# Substitutions in a nanobody against dihydroorotate dehydrogenase

The target is a protein from unclassified Alphaproteobacteria, annotated as dihydroorotate dehydrogenase and possibly representing a single domain. Its site spans helices, strands and loops, and mixes aromatic with acidic side chains.

Target sequence: MPDNPQDKENVVLVYTTFPDSTSAKQVGGELVGQGIAACVNILPGMVSLYCWQGVPETGEEVVMIIKTRAGRVDDLVREVERRHPYETPAILTFAANGGSQAYIDWIRQMTSPKER

Starting nanobody: QVQLVESGGGSVQAGGSLRLSCVASGDTSSVKLFGWFRQAPGKEREGVAALIPEFGSTYYADSVKGRFTVSLDNAKNTVYLQMNSLKPEDTALYYCAAATTVYRPLLDPRNYDYWGQGTQVTVSA

Predicted complex (target, then binder):
Amino acid sequence: MPDNPQDKENVVLVYTTFPDSTSAKQVGGELVGQGIAACVNILPGMVSLYCWQGVPETGEEVVMIIKTRAGRVDDLVREVERRHPYETPAILTFAANGGSQAYIDWIRQMTSPKER
Amino acid sequence: QVQLVESGGGSVQAGGSLRLSCVASGDTSSVKLFGWFRQAPGKEREGVAALIPEFGSTYYADSVKGRFTVSLDNAKNTVYLQMNSLKPEDTALYYCAAATTVYRPLLDPRNYDYWGQGTQVTVSA
């Protein structure tokens, strides 16, 4: 959790997955259009391996990486959960420790609260 | 209270095609996931294809990718399975299924609430 107001401006990456590119593009487009995310990256061809009730399962899915600021993360998680095709989607957040300053500034600009 | 009725099964030679239909009735607006499953004699029921109506998303088992296509006609509440390049290994009783929630795995029969009675597909060598 952020300890001071400037922590809310830090860049956060949010990882989530989708059954296909169509659903990922729909949800990602809404997040960007609302200014909750600066951009999303959609990576098809992900193979997931997991156990379901004691049986190994494998599946092909799509990864979405969402770029935003820490102050937007609660709203972003809520919107992804609401719009996602899965009942319990994978959603994990990762704080960026740094990066290109111009790119960080762009993410902050694209996710800034707009004039009402 | 969703009812599902499959049709379109039959016998065909290897390399042939069939189109299965599944008519949904009752509270169809609550359905968020459709699936096609199959069961060969002596084997477990396995997932074939899934469709998420809200997004038009489709998902397939590796064994049928590129050969089978699932689609939905919303006006008729009918889900189709177009099966091309059929193989003897595709011989099975095919079931349509529906769910009001979407859980992974999409091709796990335990994640589906409603089931049809099945339609037989037989593929001769």

Every structure and effect on binding described here comes from computation rather than experiment. Numbering runs sequentially along each chain and follows no antibody scheme. Each candidate is compared with its parent sequence, the best design up to that point.

Initially, the binder's CDR2 lies against target S23, Q26 and V27, while CDR3 reaches across target Y50, W52 and the loop from P85 to E87.

## R104Y

R104Y, in CDR3, sharply reduces predicted binding. The arginine packs against target Y50, E61 and Y86, hydrogen-bonds to S48 and forms a salt bridge with E61. The tyrosine candidate has no reliable pose, perhaps because a rigid, neutral ring cannot replace that flexible, charged side chain.

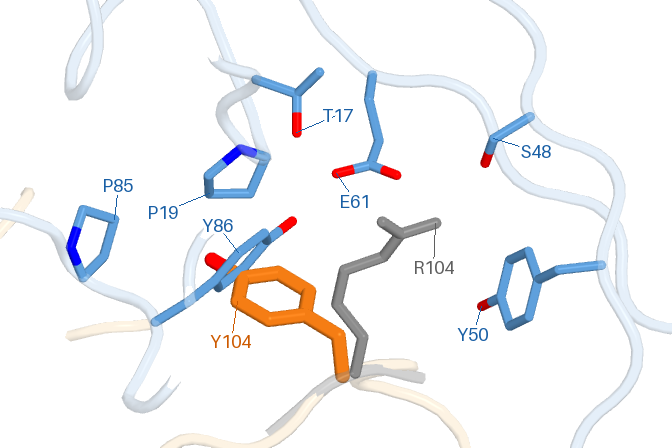
R104Y overlaid on the parent's pose near target Y50, E61 and Y86, with the old side chain gray, the new one orange and target residues blue. Throughout, dashed lines are the polar contacts of just the one model drawn; the text follows the consensus of the predictions, so the two can differ.

## R110N

With R110N in CDR3, the complex is predicted to form far less readily. The arginine lies against target Q53 and hydrogen-bonds to it. No dependable pose emerges with asparagine, which may lack the necessary reach or charge.

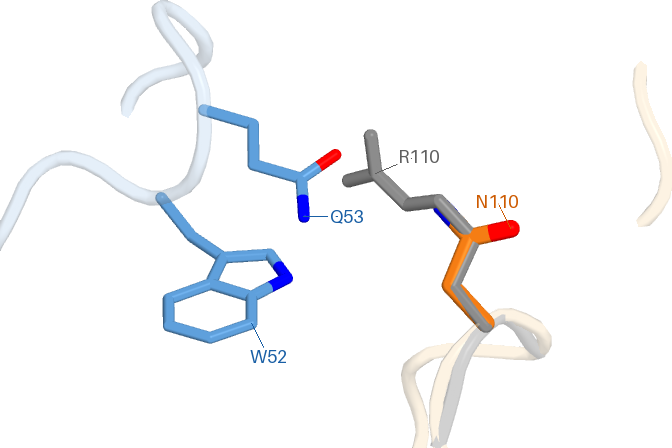
R110N overlaid on the parent's pose beside target W52 and Q53.

## S57R

Introduced into CDR2, S57R severely impairs modelled binding. The serine hydrogen-bonds to target D20. Although arginine could in principle pair with that acid, the candidate cannot be placed with confidence, suggesting limited room here.

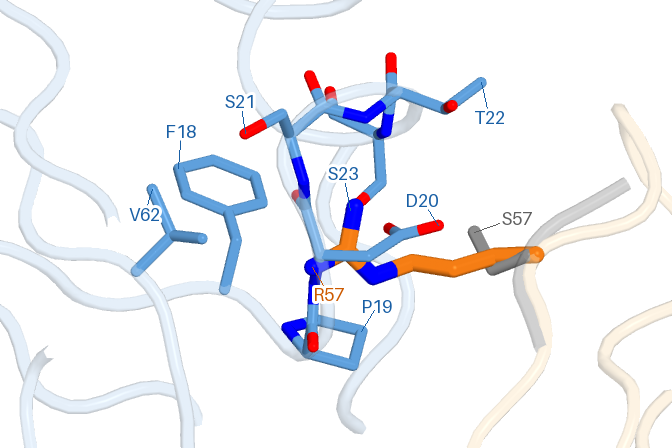
S57R overlaid on the parent's pose near target P19, D20 and T22.

## E54K

The effect of E54K, in CDR2, is a large boost in predicted binding. The glutamate has no stable target contact, whereas the lysine hydrogen-bonds to the backbone of target R83. Binder R110 and N111 also gain hydrogen bonds to target W52. The new bonds probably contribute, as may removing an acid from a binder facing a largely acidic site. This candidate becomes the parent sequence.

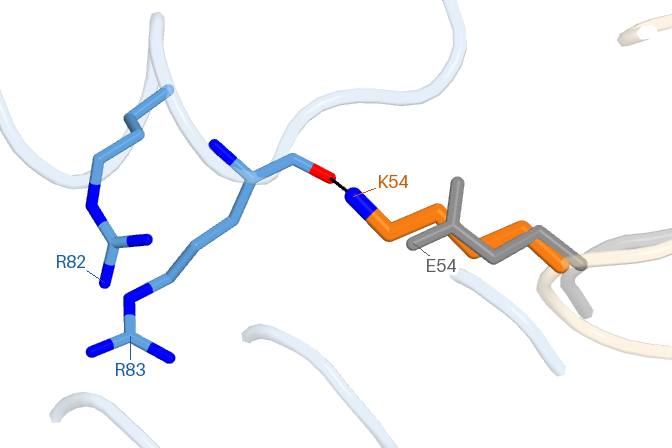
E54K beside target R82 and R83.

## T101K and D108A

With T101K and D108A in CDR3, the complex is expected to form more readily. Binder residue 101 rests on target E87 both before and after. Alanine 108 gives up the aspartate's hydrogen bond and packing with target W52, but also removes a negative charge near target E57. Binder R110 now forms a salt bridge with E57 and shifts its packing from target Q53 to W52. Better charge matching is a plausible explanation, although neither substitution can be credited alone. Both are carried forward.

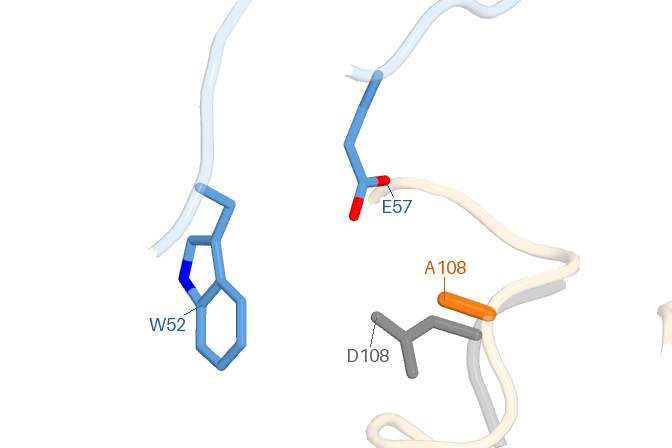
D108A near target W52 and E57.

## P105N

Placed in CDR3, P105N improves computed binding. Proline and asparagine both lie against target E57, while binder I52 and R110 lose their packing on target P85 and W52, respectively. These contacts do not explain the gain. The asparagine joins the parent sequence.

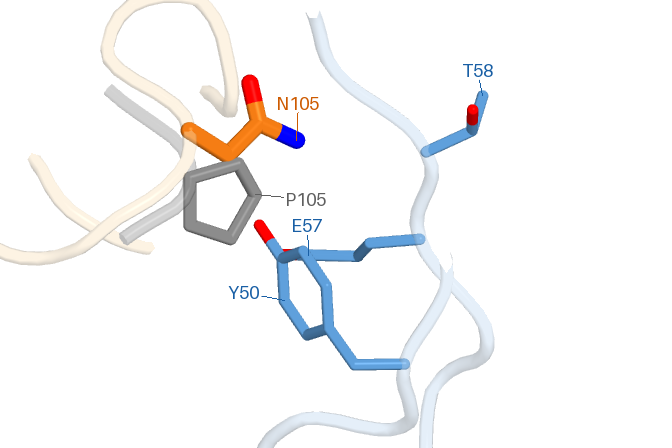
P105N beside target Y50, E57 and T58.

## I52T

I52T, in CDR2, reduces predicted binding. The isoleucine only grazes target P19 and P85, and threonine makes no persistent contact. Even marginal hydrophobic coverage of these prolines may be useful, or the isoleucine may support its own loop.

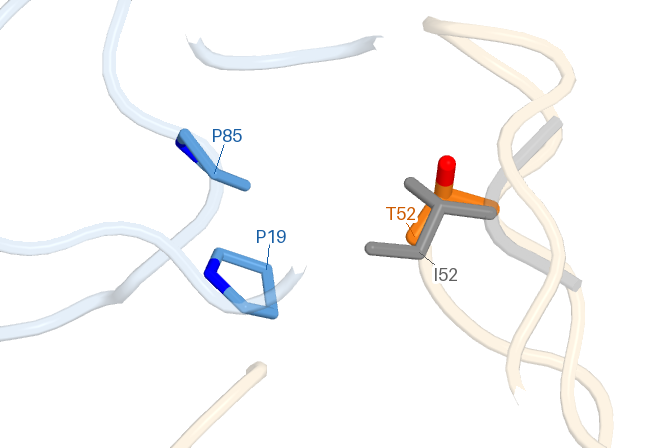
I52T near target P19 and P85.

## V102F and N111I

With V102F and N111I in CDR3, the complex is predicted to form much less readily. Phenylalanine preserves the valine's packing on target P85 and Y86 and its backbone hydrogen bond with E87. Isoleucine touches target W52, where the asparagine has no steady partner. Elsewhere, binder Y59 and K65 lose their bonds to target E60. One or both substitutions may shift the binder, gaining local contact at a distant cost.

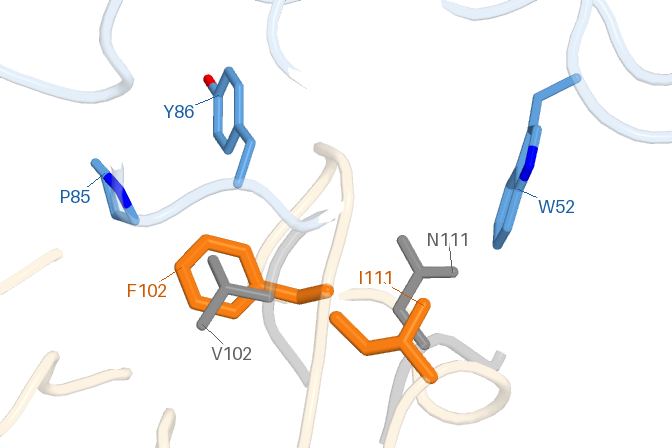
V102F and N111I with target W52, P85 and Y86.

## S57G and R104T

Together, S57G and R104T greatly impair modelled binding. Glycine loses the serine's hydrogen bond to target D20 and only brushes D20 and T22. Threonine hydrogen-bonds to target Y50 and still packs on Y50 and Y86, but loses the arginine's contact with E61, including the salt bridge. Either loss could account for the decline.

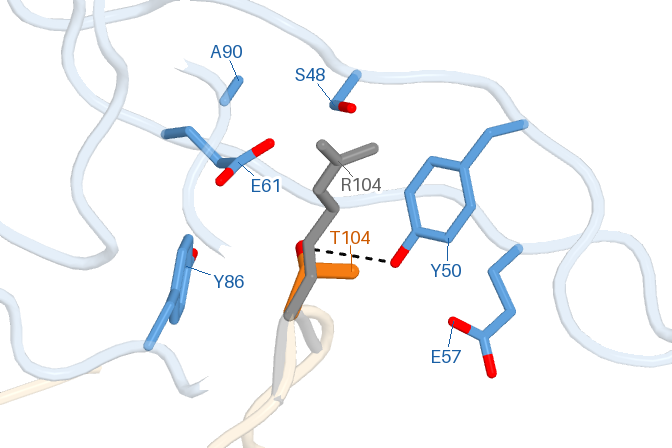
R104T among target Y50, E61 and Y86.

## F55W

The predicted effect of F55W, in CDR2, is a large drop in binding. Phenylalanine packs against target S23, Q26, V27 and P85, and its backbone hydrogen-bonds to Q26. Tryptophan retains the helix packing but loses both P85 and the hydrogen bond. The larger ring apparently fits less well between helix and loop.

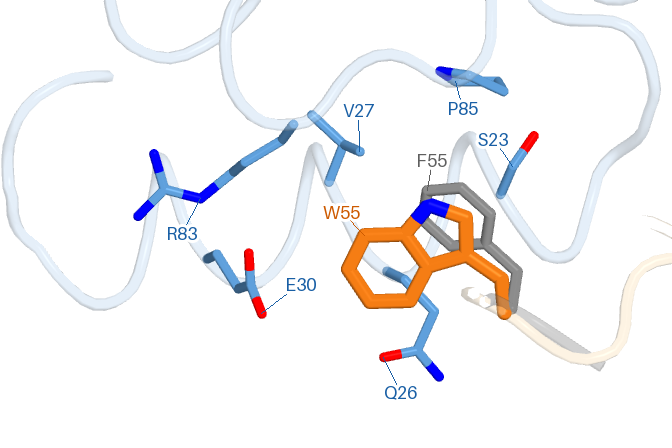
F55W beside target S23, Q26, V27 and P85.

## Y59W and Y103R

With Y59W in CDR2 and Y103R in CDR3, the complex is expected to form less readily. Tryptophan packs on target E60 and trades the tyrosine's hydrogen bond to the E60 backbone for one to the P19 backbone. At binder position 103, packing on target E87 gives way to packing on W52 and a salt bridge with E57. The new contacts seem not to repay those lost, though the two effects cannot be separated.

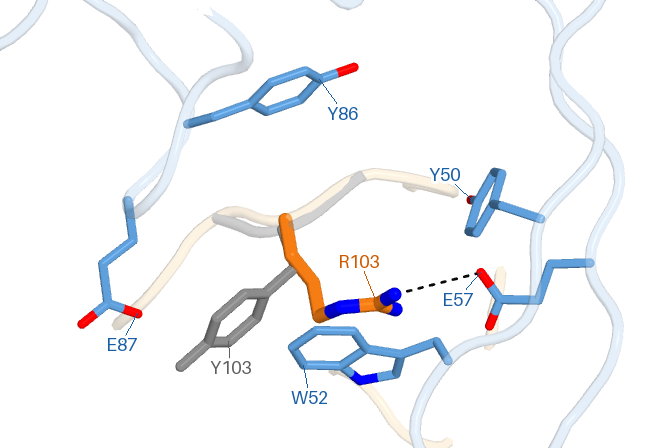
Y103R with target W52, E57 and E87.

## R104S

Introduced alone, R104S weakens computed binding. Serine hydrogen-bonds to target Y50 and touches Y86, but lacks the arginine's packing on Y50 and E61 and its salt bridge. Alongside the tyrosine and threonine candidates, this suggests that the position needs length and positive charge.

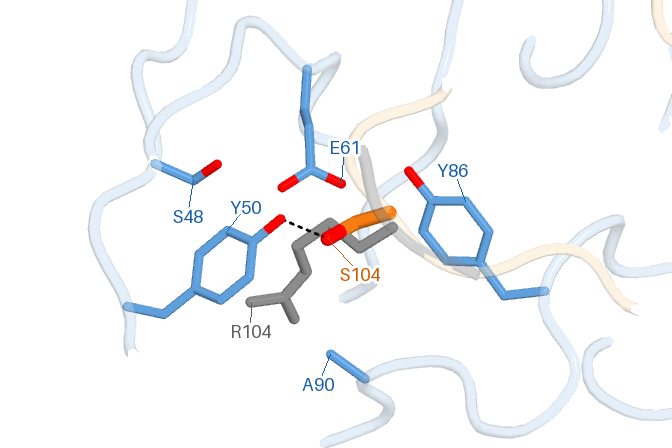
R104S among target Y50, E61 and Y86.

## S57F and N105F

S57F and N105F together cut predicted binding sharply. Phenylalanine 57 packs on target P19 and D20, replacing the serine's hydrogen bond to D20 and contact with T22. Phenylalanine 105 extends the asparagine's contact with target E57 to Y50, T58 and G59, while binder K65 loses its salt bridge with target E60. Broader packing may be poor compensation for these polar bonds, but neither ring is tested alone.

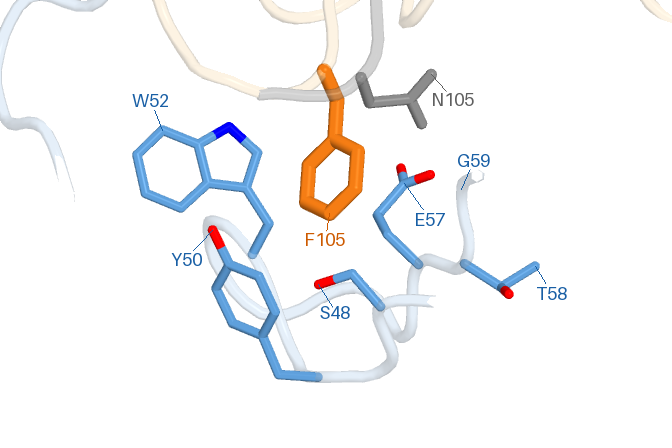
N105F beside target Y50, E57, T58 and G59.

## K32Y and L106M

With K32Y in CDR1 and L106M in CDR3, the modelled complex forms less readily. The lysine's glancing contact with target E87 disappears, while methionine rests on target P19 as leucine does. The salt bridge from binder K65 to target E60 is lost again. This, or the removal of a positive charge near E87, may underlie the decline.

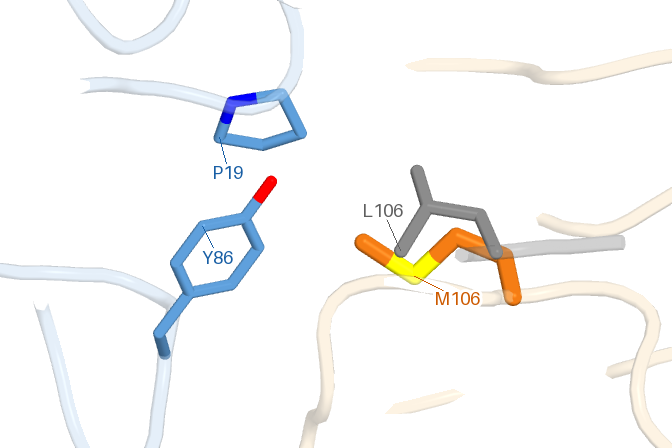
L106M near target P19 and Y86.

## F55T

Made in the parent sequence, F55T strongly impairs predicted binding. Threonine reaches target S23 and Q26 but loses V27, P85 and the backbone hydrogen bond to Q26. Binder I52 and K54 gain contacts nearby, evidently without compensating. Since both a smaller and a larger residue lose these P85 and Q26 interactions, phenylalanine's particular shape appears to matter.

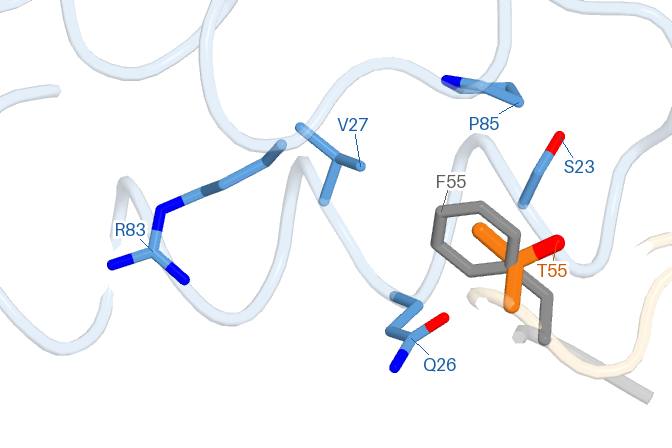
F55T beside target S23, Q26, V27 and P85.

## L106R

L106R lowers computed binding. Arginine keeps the leucine's packing on target P19 and adds a hydrogen bond to target Y86, but binder Y59 and K65 lose their bonds to target E60. As with the methionine candidate, a longer side chain here may unsettle that edge of the interface.

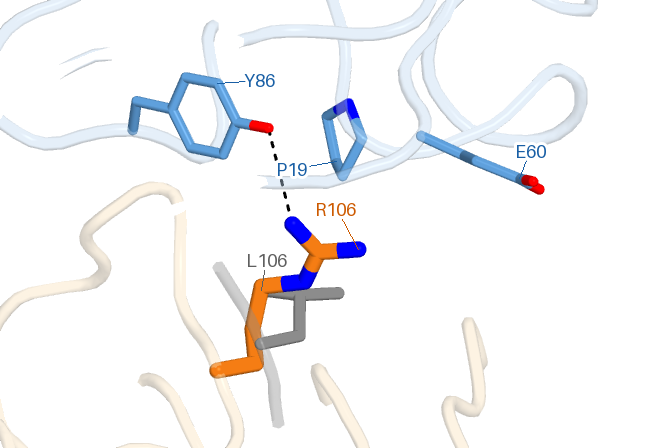
L106R with target P19, E60 and Y86.

## F55W and N105S

With F55W and N105S, the complex is predicted to form less readily. Tryptophan again keeps the helix packing and loses target P85 and the Q26 hydrogen bond, but now bonds to the backbone of target R83. Serine replaces the asparagine's packing on target E57 with hydrogen bonds to Y50 and E57. The decline is milder than for F55W alone, so serine may offset some of its cost; its effect alongside phenylalanine is unknown.

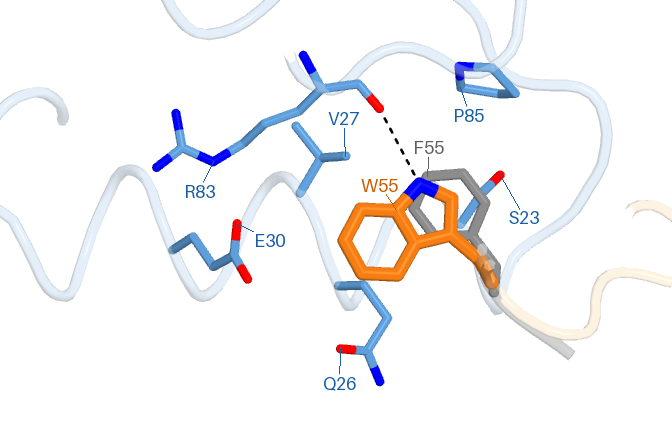
F55W near target Q26, V27, R83 and P85.

## R110K

Introduced into the parent sequence, R110K leaves predicted binding essentially unchanged. Lysine keeps the salt bridge with target E57, and exchanges the arginine's packing there for a hydrogen bond to the backbone of target W52. Given the earlier asparagine candidate, a long, positive side chain seems to be the requirement. The parent keeps its arginine.

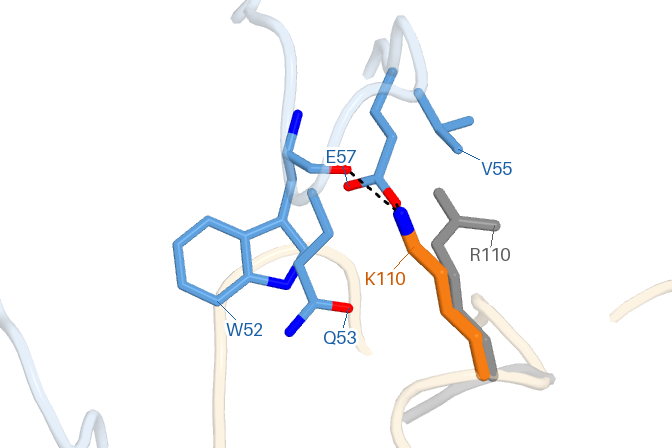
R110K near target W52 and E57.

## The final design

The best design carries E54K, T101K, P105N and D108A. Its interface is modelled with confidence, and its predicted binding is far better than that of the starting nanobody.

Final sequence: QVQLVESGGGSVQAGGSLRLSCVASGDTSSVKLFGWFRQAPGKEREGVAALIPKFGSTYYADSVKGRFTVSLDNAKNTVYLQMNSLKPEDTALYYCAAATKVYRNLLAPRNYDYWGQGTQVTVSA

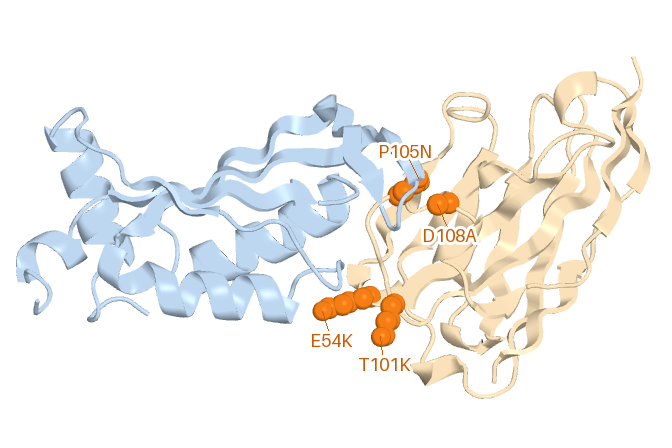
The final complex, with the target pale blue, the binder pale orange and side chains that differ from the start shown as orange spheres.

## What the target asks of a binder

The predictions favor two anchors: binder F55, fitted between the target's helix and P85, and binder R104, lying against target Y50 and Y86 while pairing with E61. They also favor lysine at binder position 54, reaching the target R83 backbone, and arginine or lysine at 110, facing target E57. Binder K101 and A108 are favored as a pair, and asparagine is preferred to proline at 105.

Around these, the models support keeping a small hydrogen-bonding residue at binder position 57 for target D20, and aliphatic residues at 52, 102 and 106 near target P19, P85 and Y86. The bonds from binder Y59 and K65 to target E60 also appear worth preserving, since one or both vanish in several poorer candidates.

The predictions argue against acids at binder position 54 and probably 108, against resizing either anchor, and against added bulk at 57 or 106. Positive charge suits this site only where it fits, and an extra contact seldom repays the loss of an established one.